Swap by swap through a minibinder interface

The target is a putative exodeoxyribonuclease 8 PDDEXK-like domain-containing protein from Spirosomataceae.

Target sequence: MNIVPFLSDTQYRQLPRIANSDLSEFRDHLFGLKSFKPEKAFAFGSTLHELILEPKKQTVIPEDMDADLLNILKEKVLKNRFCSWLRQFARKESVCLFTNPATGLPCKSKLDLVYKKSLVVDLKTTSQRTYAAFVKSCHTYDYDRQAAYYLDGVGGKRFVFVGIQKIHPYDLFIYEPSREFIAEGRNKYECLLEAWQEVGFTPSSWQRTESKQPFLQAA

Starting binder sequence: MTKKERYDRDEYMYELDLGYLLRELQELIDNAPNSPEGRKEISRVIKLIEATLKNMAEMRKEREEDEK

This is the structural model for those sequences.
Amino acid sequence: MNIVPFLSDTQYRQLPRIANSDLSEFRDHLFGLKSFKPEKAFAFGSTLHELILEPKKQTVIPEDMDADLLNILKEKVLKNRFCSWLRQFARKESVCLFTNPATGLPCKSKLDLVYKKSLVVDLKTTSQRTYAAFVKSCHTYDYDRQAAYYLDGVGGKRFVFVGIQKIHPYDLFIYEPSREFIAEGRNKYECLLEAWQEVGFTPSSWQRTESKQPFLQAA
Amino acid sequence: MTKKERYDRDEYMYELDLGYLLRELQELIDNAPNSPEGRKEISRVIKLIEATLKNMAEMRKEREEDEK
């Protein structure tokens, strides 16, 4: 298990290692489910993550995106004592490379926040109106698989979701899932990796390896 | 931020969520296999749509009370 300095988003996505999102693409492939990717919904969450986690980067905010709301949400996160502490002391946007022990498959994760390889924290935007509704939505969205994958990949002890409410009153929902939640997520990713070992899959984002016989062999 | 601006922003956010979910549902209806797993995915998306509509109804009820 290694945390790697300095990968761009493109470099990370192209690594020929299995990410949690690649498991989603594989599952869709296995069950004949077509991917749907609503760029506008993902763009808001991705933009907010960048504003919070990479404050020195010159983030480009699309003209049709509510920049004032993004700033309101960012400020709510930065004023929260737990999140402010994490931003100061945790590693941000950490790339973790690891091998799944059961299958030997090469894996990767990109973690929003990691403190001392022990506490993993993930930021989620949410339209849920209450803490209880947010917790329920975590069970609906396969966030258990993500939590288990991230936690096991870094060898951590605790996982926390920070739900950033993108509707008024813009509260933060700080949720540490149960061991049972994590265990169910672990079962999900282990089953997918076992199937991957059997049938193989090349996610759309991976940079394809060139020929098995590169130009140097011909010389 | 005025109450009107707050409600307009919330309405827009729910419209985005609902739009995403409806497009996902349409994709599943068109392309998911007739299998237990395909039906599970359709059911999951329908539950998310129901939750979104409930949240929108509650927000609109609050808006109506505030604008009296």

All structures and outcomes here are computed predictions, so real binding may differ.

1. The first variant is D10M+E24Q+E41Q. In the starting binder, our baseline, Asp10 rests against target Ile167 and His168 and hydrogen-bonds to the His168 backbone. Binder Glu24 grazes target Phe36, while Glu41 forms a salt bridge with target Arg27 and touches Leu33. The variant is predicted to underperform the baseline by a wide margin. The binder sits differently, with both glutamines against target Leu33 and Met10 lacking a stable partner. Losing two polar anchors may explain the shift.

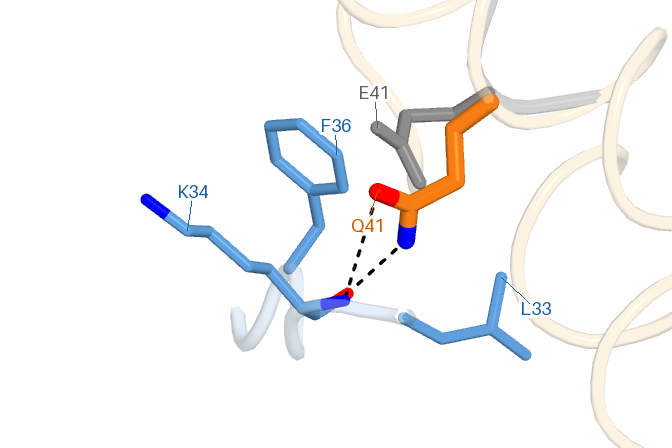
E41Q near target Leu33, Lys34 and Phe36, with the old binder overlaid on the new pose (old side chain gray, new orange, target blue). Here and below, any dashes link polar atoms that lie close in one sampled model; the text goes by what most predictions agree on, which may be fewer bonds.

2. Next is Y14L+R23V+E58D. Binder Tyr14 hydrogen-bonds to the target's Ser127 backbone and touches Ile167, Arg23 lies against target Phe36, and Glu58 pairs with target Arg129. For this variant, the modelled strength of binding roughly persists, and the baseline stays. The new residues still touch Ile167, Phe36 and Arg129, but without the hydrogen bond or salt bridge. A new bond from binder Asn55 to the Ser127 backbone may compensate.

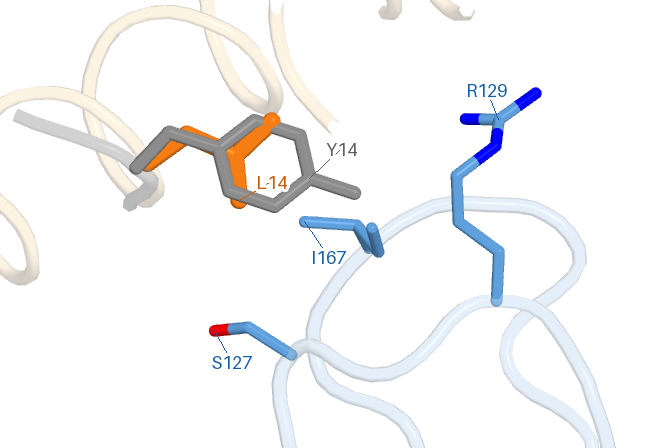
Y14L beside target Ser127, Arg129 and Ile167.

3. L16A+E58A trims binder Leu16, which has no lasting target contact, and Glu58, the partner of target Arg129. Introducing these swaps leaves predicted affinity about unchanged, and neither is kept. Ala16 stays unengaged, and Ala58 still touches Arg129. The lost salt bridge seems dispensable, perhaps because binder Glu62 also pairs with that arginine.

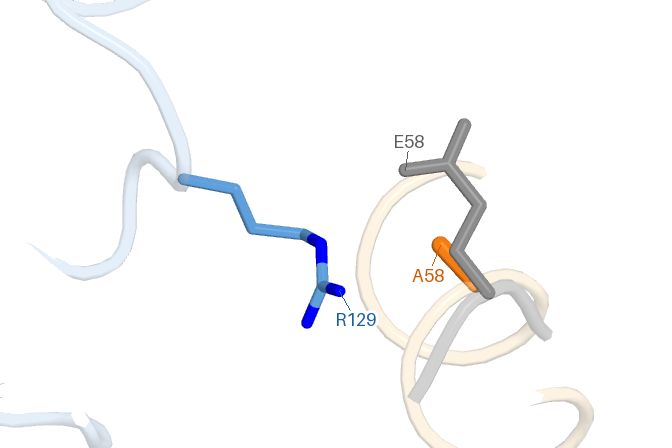
E58A beside target Arg129.

4. D10N+E41F+E58D alters the binder acids that meet target His168, Arg27 and Arg129, respectively. Engineered into the baseline, the swaps greatly loosen modelled binding. Asn10 keeps the backbone hydrogen bond but no longer nestles against His168, Phe41 trades its salt bridge for packing against target Arg27, Phe31 and Leu33, and Asp58 only brushes Arg129. Since E58D is tolerated in variant 2, the lost charge at position 10 or 41 is the likelier cause.

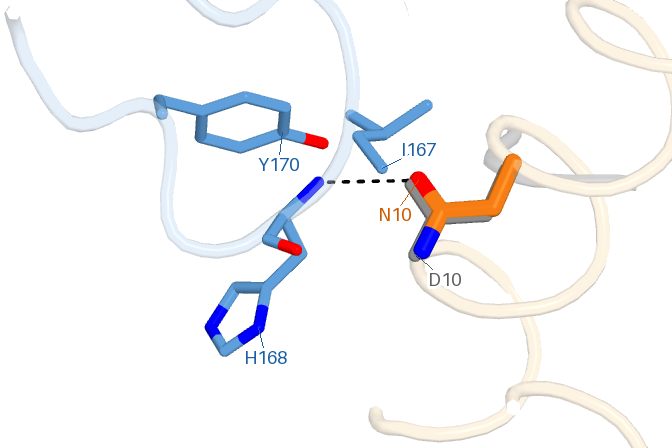
D10N beside target Ile167, His168 and Tyr170.

5. R6M+R9N replaces two arginines in the binder's first helix. Arg6 hydrogen-bonds to target His168, and Arg9 forms salt bridges with target Asp66 and Asp68. The prediction is that these swaps may render the binder far less potent at binding than the baseline. It cannot be placed reliably on the target, so its new contacts are unknown. One or both arginines probably help locate this end of the helix.

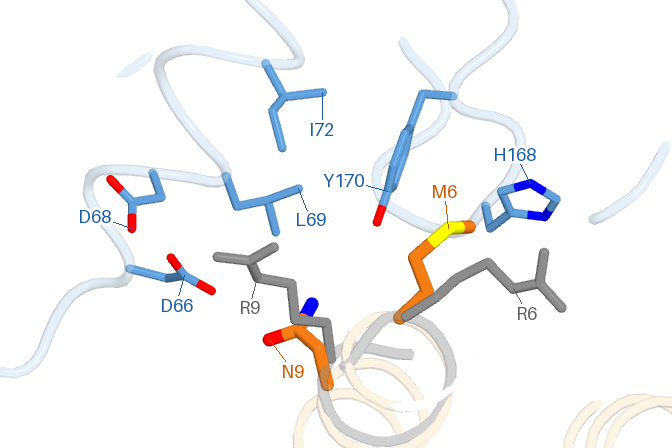
R6M+R9N overlaid on the earlier pose, near target Asp66, Asp68, His168 and Tyr170.

6. In N31L+G38M, the outgoing binder Asn31 touches target Lys34, and Gly38 scarcely reaches target Leu33. This pair sharply weakens predicted affinity. Both new side chains meet Leu33, but binder Tyr14 loses its bond to target Ser127, and binder Pro33 leaves target Gly32. The added bulk may nudge the binder out of register, so better local packing need not help the whole interface.

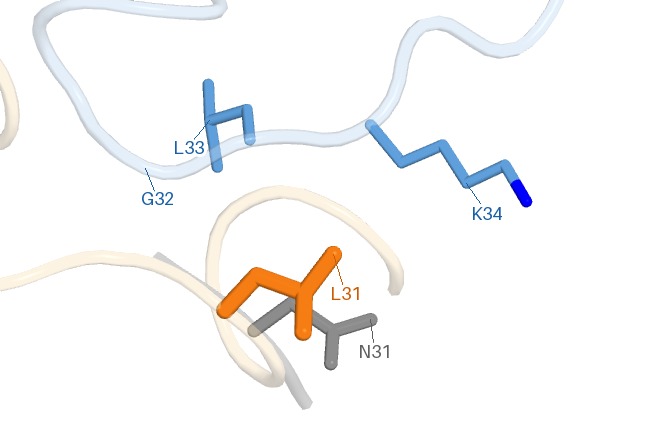
N31L beside target Gly32, Leu33 and Lys34.

7. R6L+D10M puts hydrophobic side chains in place of binder Arg6 and Asp10, both hydrogen-bonded to target His168. The binder bearing them is computed to fall far short of the baseline. No trustworthy placement emerges. Neither new side chain can reproduce those hydrogen bonds, which suggests that this patch needs polar partners.

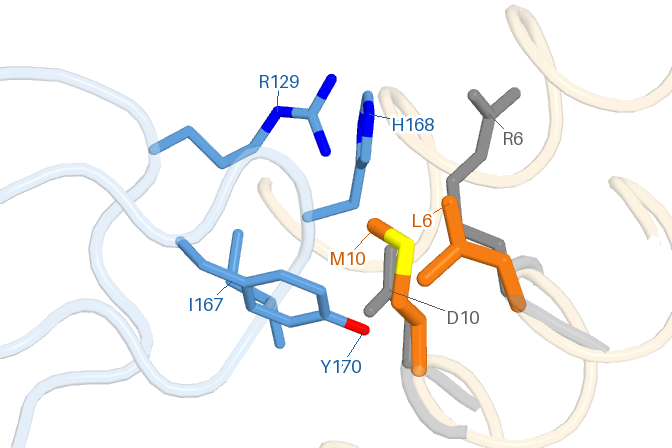
R6L+D10M overlaid on the earlier pose, near target Ile167, His168 and Tyr170.

8. Y14I+R44H changes binder Tyr14, which contacts target Ser127 and Ile167, and binder Arg44, which leans on target Thr140. For this variant, the predicted strength of binding shrinks greatly. Ile14 keeps Ile167, His44 keeps Thr140, and binder Asn55 bonds to the Ser127 backbone as in variant 2. These contacts do not explain the drop. Losing the arginine's charge could matter, as could putting a beta-branched isoleucine in a helix.

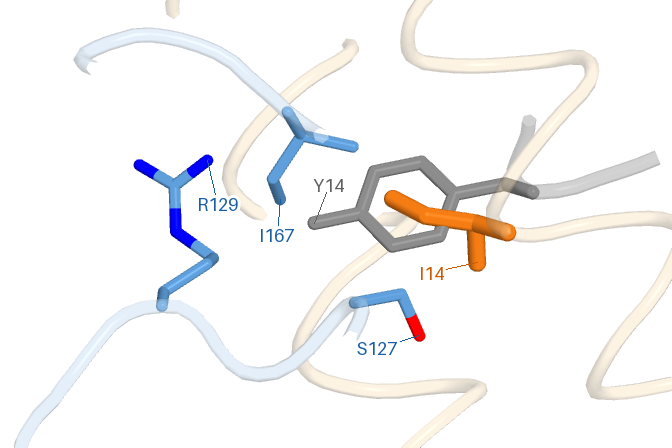
Y14I beside target Ser127, Arg129 and Ile167.

9. E27R+E41K+E58W replaces three binder glutamates: Glu27 brushes target Lys34, while Glu41 and Glu58 pair with target Arg27 and Arg129. Introducing the swaps decreases expected affinity severely. The complex is too uncertain for contacts to be read. Repulsion is a plausible reason, since two acids become bases near positively charged target residues.

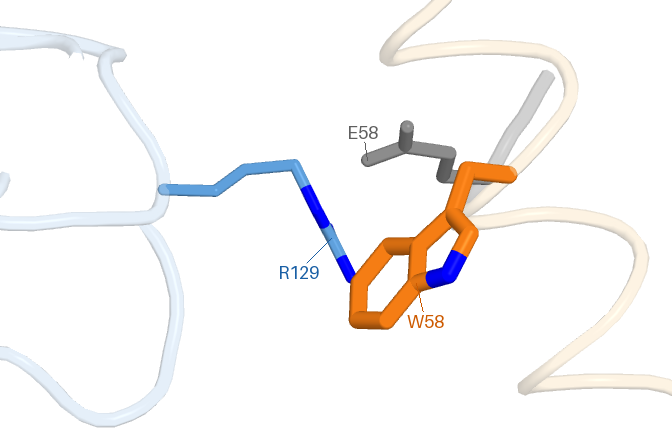
E58W overlaid on the earlier pose, beside target Arg129.

10. M13F+E24R acts on binder Met13, lodged among target Phe44, Leu69, Lys166 and Ile167, and on binder Glu24, which grazes target Phe36. Built into the baseline, the pair tightens predicted binding, and this variant becomes the new baseline. Phe13 has the same neighbours and may fill this largely hydrophobic pocket better with its rigid ring. Arg24 gains a salt bridge to target Asp28, despite lying near the like charge of target Arg27. Elsewhere, binder Asp17 loses its salt bridge to target Lys166. Either swap could account for the net gain.

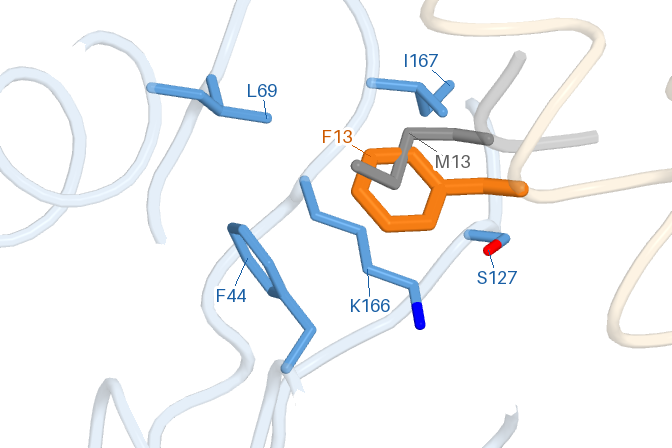
M13F among target Phe44, Leu69, Lys166 and Ile167.

11. Now comes R9W+Y14Q+R24L. In the baseline, binder Arg9 contacts target Asp66, Leu69 and Tyr170, Tyr14 meets target Ser127 and Ile167, and Arg24 pairs with target Asp28. The binder bearing these swaps is predicted to perform far below the baseline. Trp9 hydrogen-bonds to Asp66 and touches Leu69, but Gln14 hardly reaches the target, and Leu24 settles against target Phe36. Lost packing at position 14 and the lost salt bridge at 24 are both plausible causes.

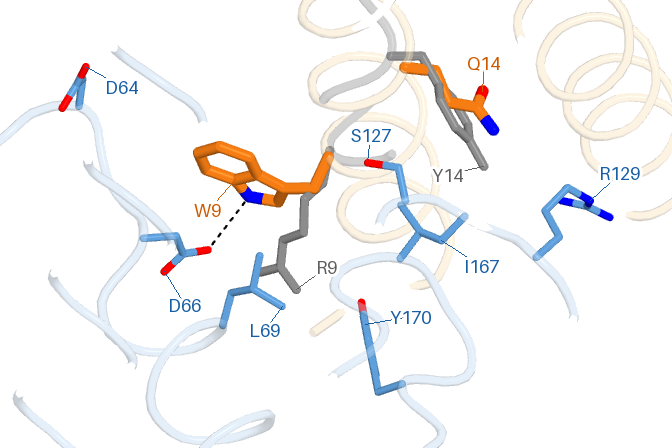
R9W+Y14Q near target Asp66, Leu69, Ser127 and Ile167.

12. R9Y+Y14W+E37Y revisits binder Arg9, paired with target Asp66, and Tyr14, bonded to target Ser127, and adds Glu37, which skims target Phe31. For this variant, the computed strength of binding grows, making it the new baseline. Tyr9 hydrogen-bonds to Asp66 and lies against target Leu69. Trp14 keeps the Ser127 backbone bond while contacting target Arg129 and Ile167. Tyr37 hydrogen-bonds to target Arg27 and rests on Phe31. Each ring combines packing with a polar bond, which probably helps, though no swap is tested alone. Binder Asp10 also gains a further bond to target His168.

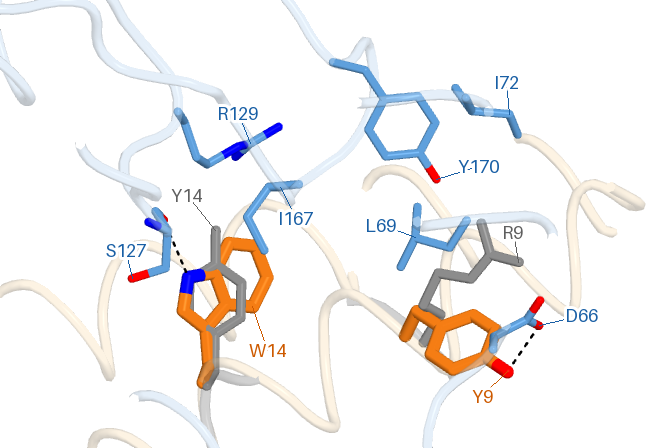
R9Y+Y14W near target Asp66, Leu69, Ser127, Arg129 and Ile167.

13. D17L+R23F replaces binder Asp17, hydrogen-bonded to target Ser127, and binder Arg23, which lies on target Phe36. Introducing the pair decreases predicted affinity, so the baseline stands. The binder docks differently, with Leu17 against target Phe31 and Phe23 finding no consistent partner. The Asp17 bond may help set the binder's orientation.

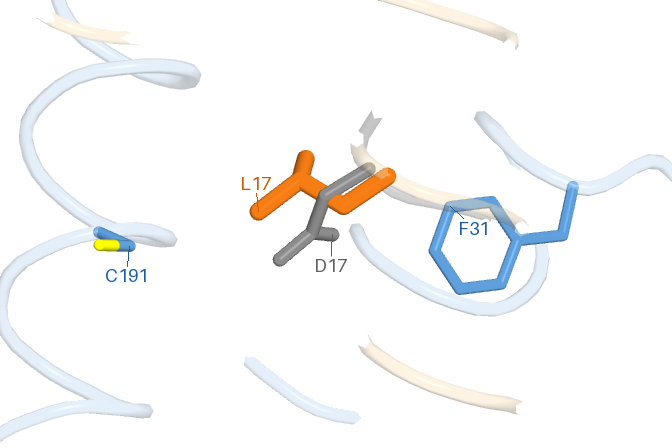
D17L near target Phe31 and Cys191, with the old binder overlaid on the new pose.

14. In R23H+E27I+Y37E, the outgoing binder Arg23 touches target Phe36. Binder Glu27 now lies along target Leu33, Lys34 and Phe36 and bonds to the Lys34 backbone, and Tyr37 engages target Arg27 and Phe31. Engineered into the baseline, the swaps loosen modelled binding substantially. The replacements keep some packing, but the hydrogen bonds from positions 27 and 37 vanish, a likely source of the loss.

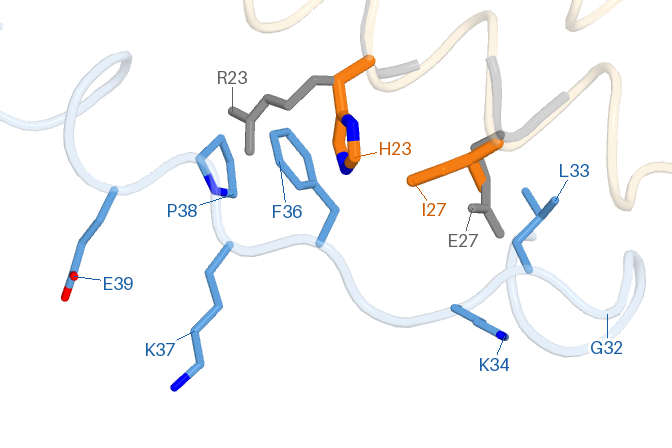
R23H+E27I near target Leu33, Lys34 and Phe36.

15. D10L+R23K changes binder Asp10, hydrogen-bonded to target His168, and binder Arg23, the neighbour of target Phe36. The swaps are expected to render the binder far less potent at binding than the baseline. No dependable binding arrangement is found. Lysine is a conservative replacement, and position 23 tolerates valine in variant 2, so suspicion falls on losing Asp10.

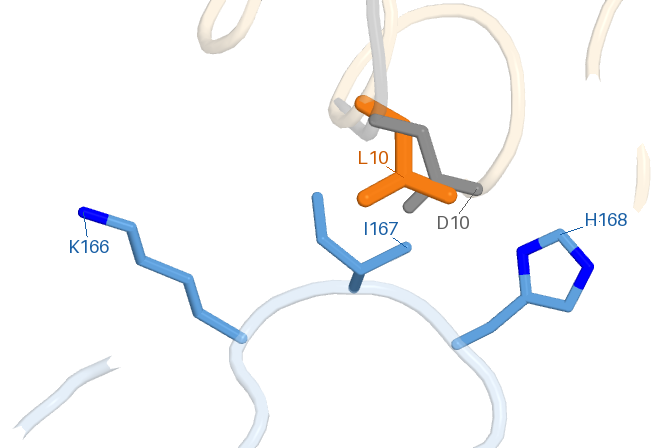
D10L overlaid on the earlier pose, near target Lys166, Ile167 and His168.

The best design is variant 12, which carries R9Y+M13F+Y14W+E24R+E37Y and is predicted to bind far better than the starting binder.

Final sequence: MTKKERYDYDEYFWELDLGYLLRRLQELIDNAPNSPYGRKEISRVIKLIEATLKNMAEMRKEREEDEK

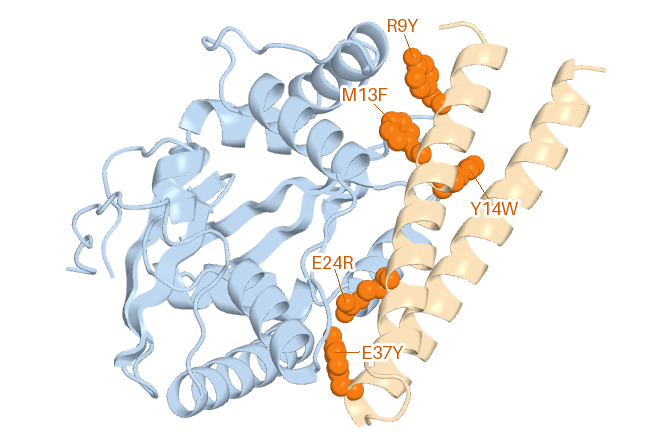
The final complex, with the target pale blue, the binder pale orange and the side chains that differ from the start as orange spheres.

The predictions favor a binder that combines aromatic packing with polar anchors. On its first helix, they favor Phe13 in the pocket formed by target Phe44, Leu69, Lys166 and Ile167, flanked by rings that also hydrogen-bond: Tyr9 to target Asp66 and Trp14 to the target's Ser127 backbone. The apparent anchors are binder Arg6 and Asp10 at target His168, Asp17 at target Ser127, Arg24 at target Asp28, and Glu27 at the target's Lys34 backbone. On the second helix, they favor Tyr37 against target Arg27 and Phe31, and retaining Arg44 by target Thr140. The salt bridge from binder position 58 appears optional.

The predictions argue against trading these anchors for purely hydrophobic side chains, adding bulk at binder positions 31 and 38 together, or turning binder Glu27 and Glu41 into bases. Every variant that replaces binder Asp10 or Glu41 fares far worse, although Glu41 makes no steady target contact in the final design. Because the swaps always come in groups, each single-position preference remains an inference.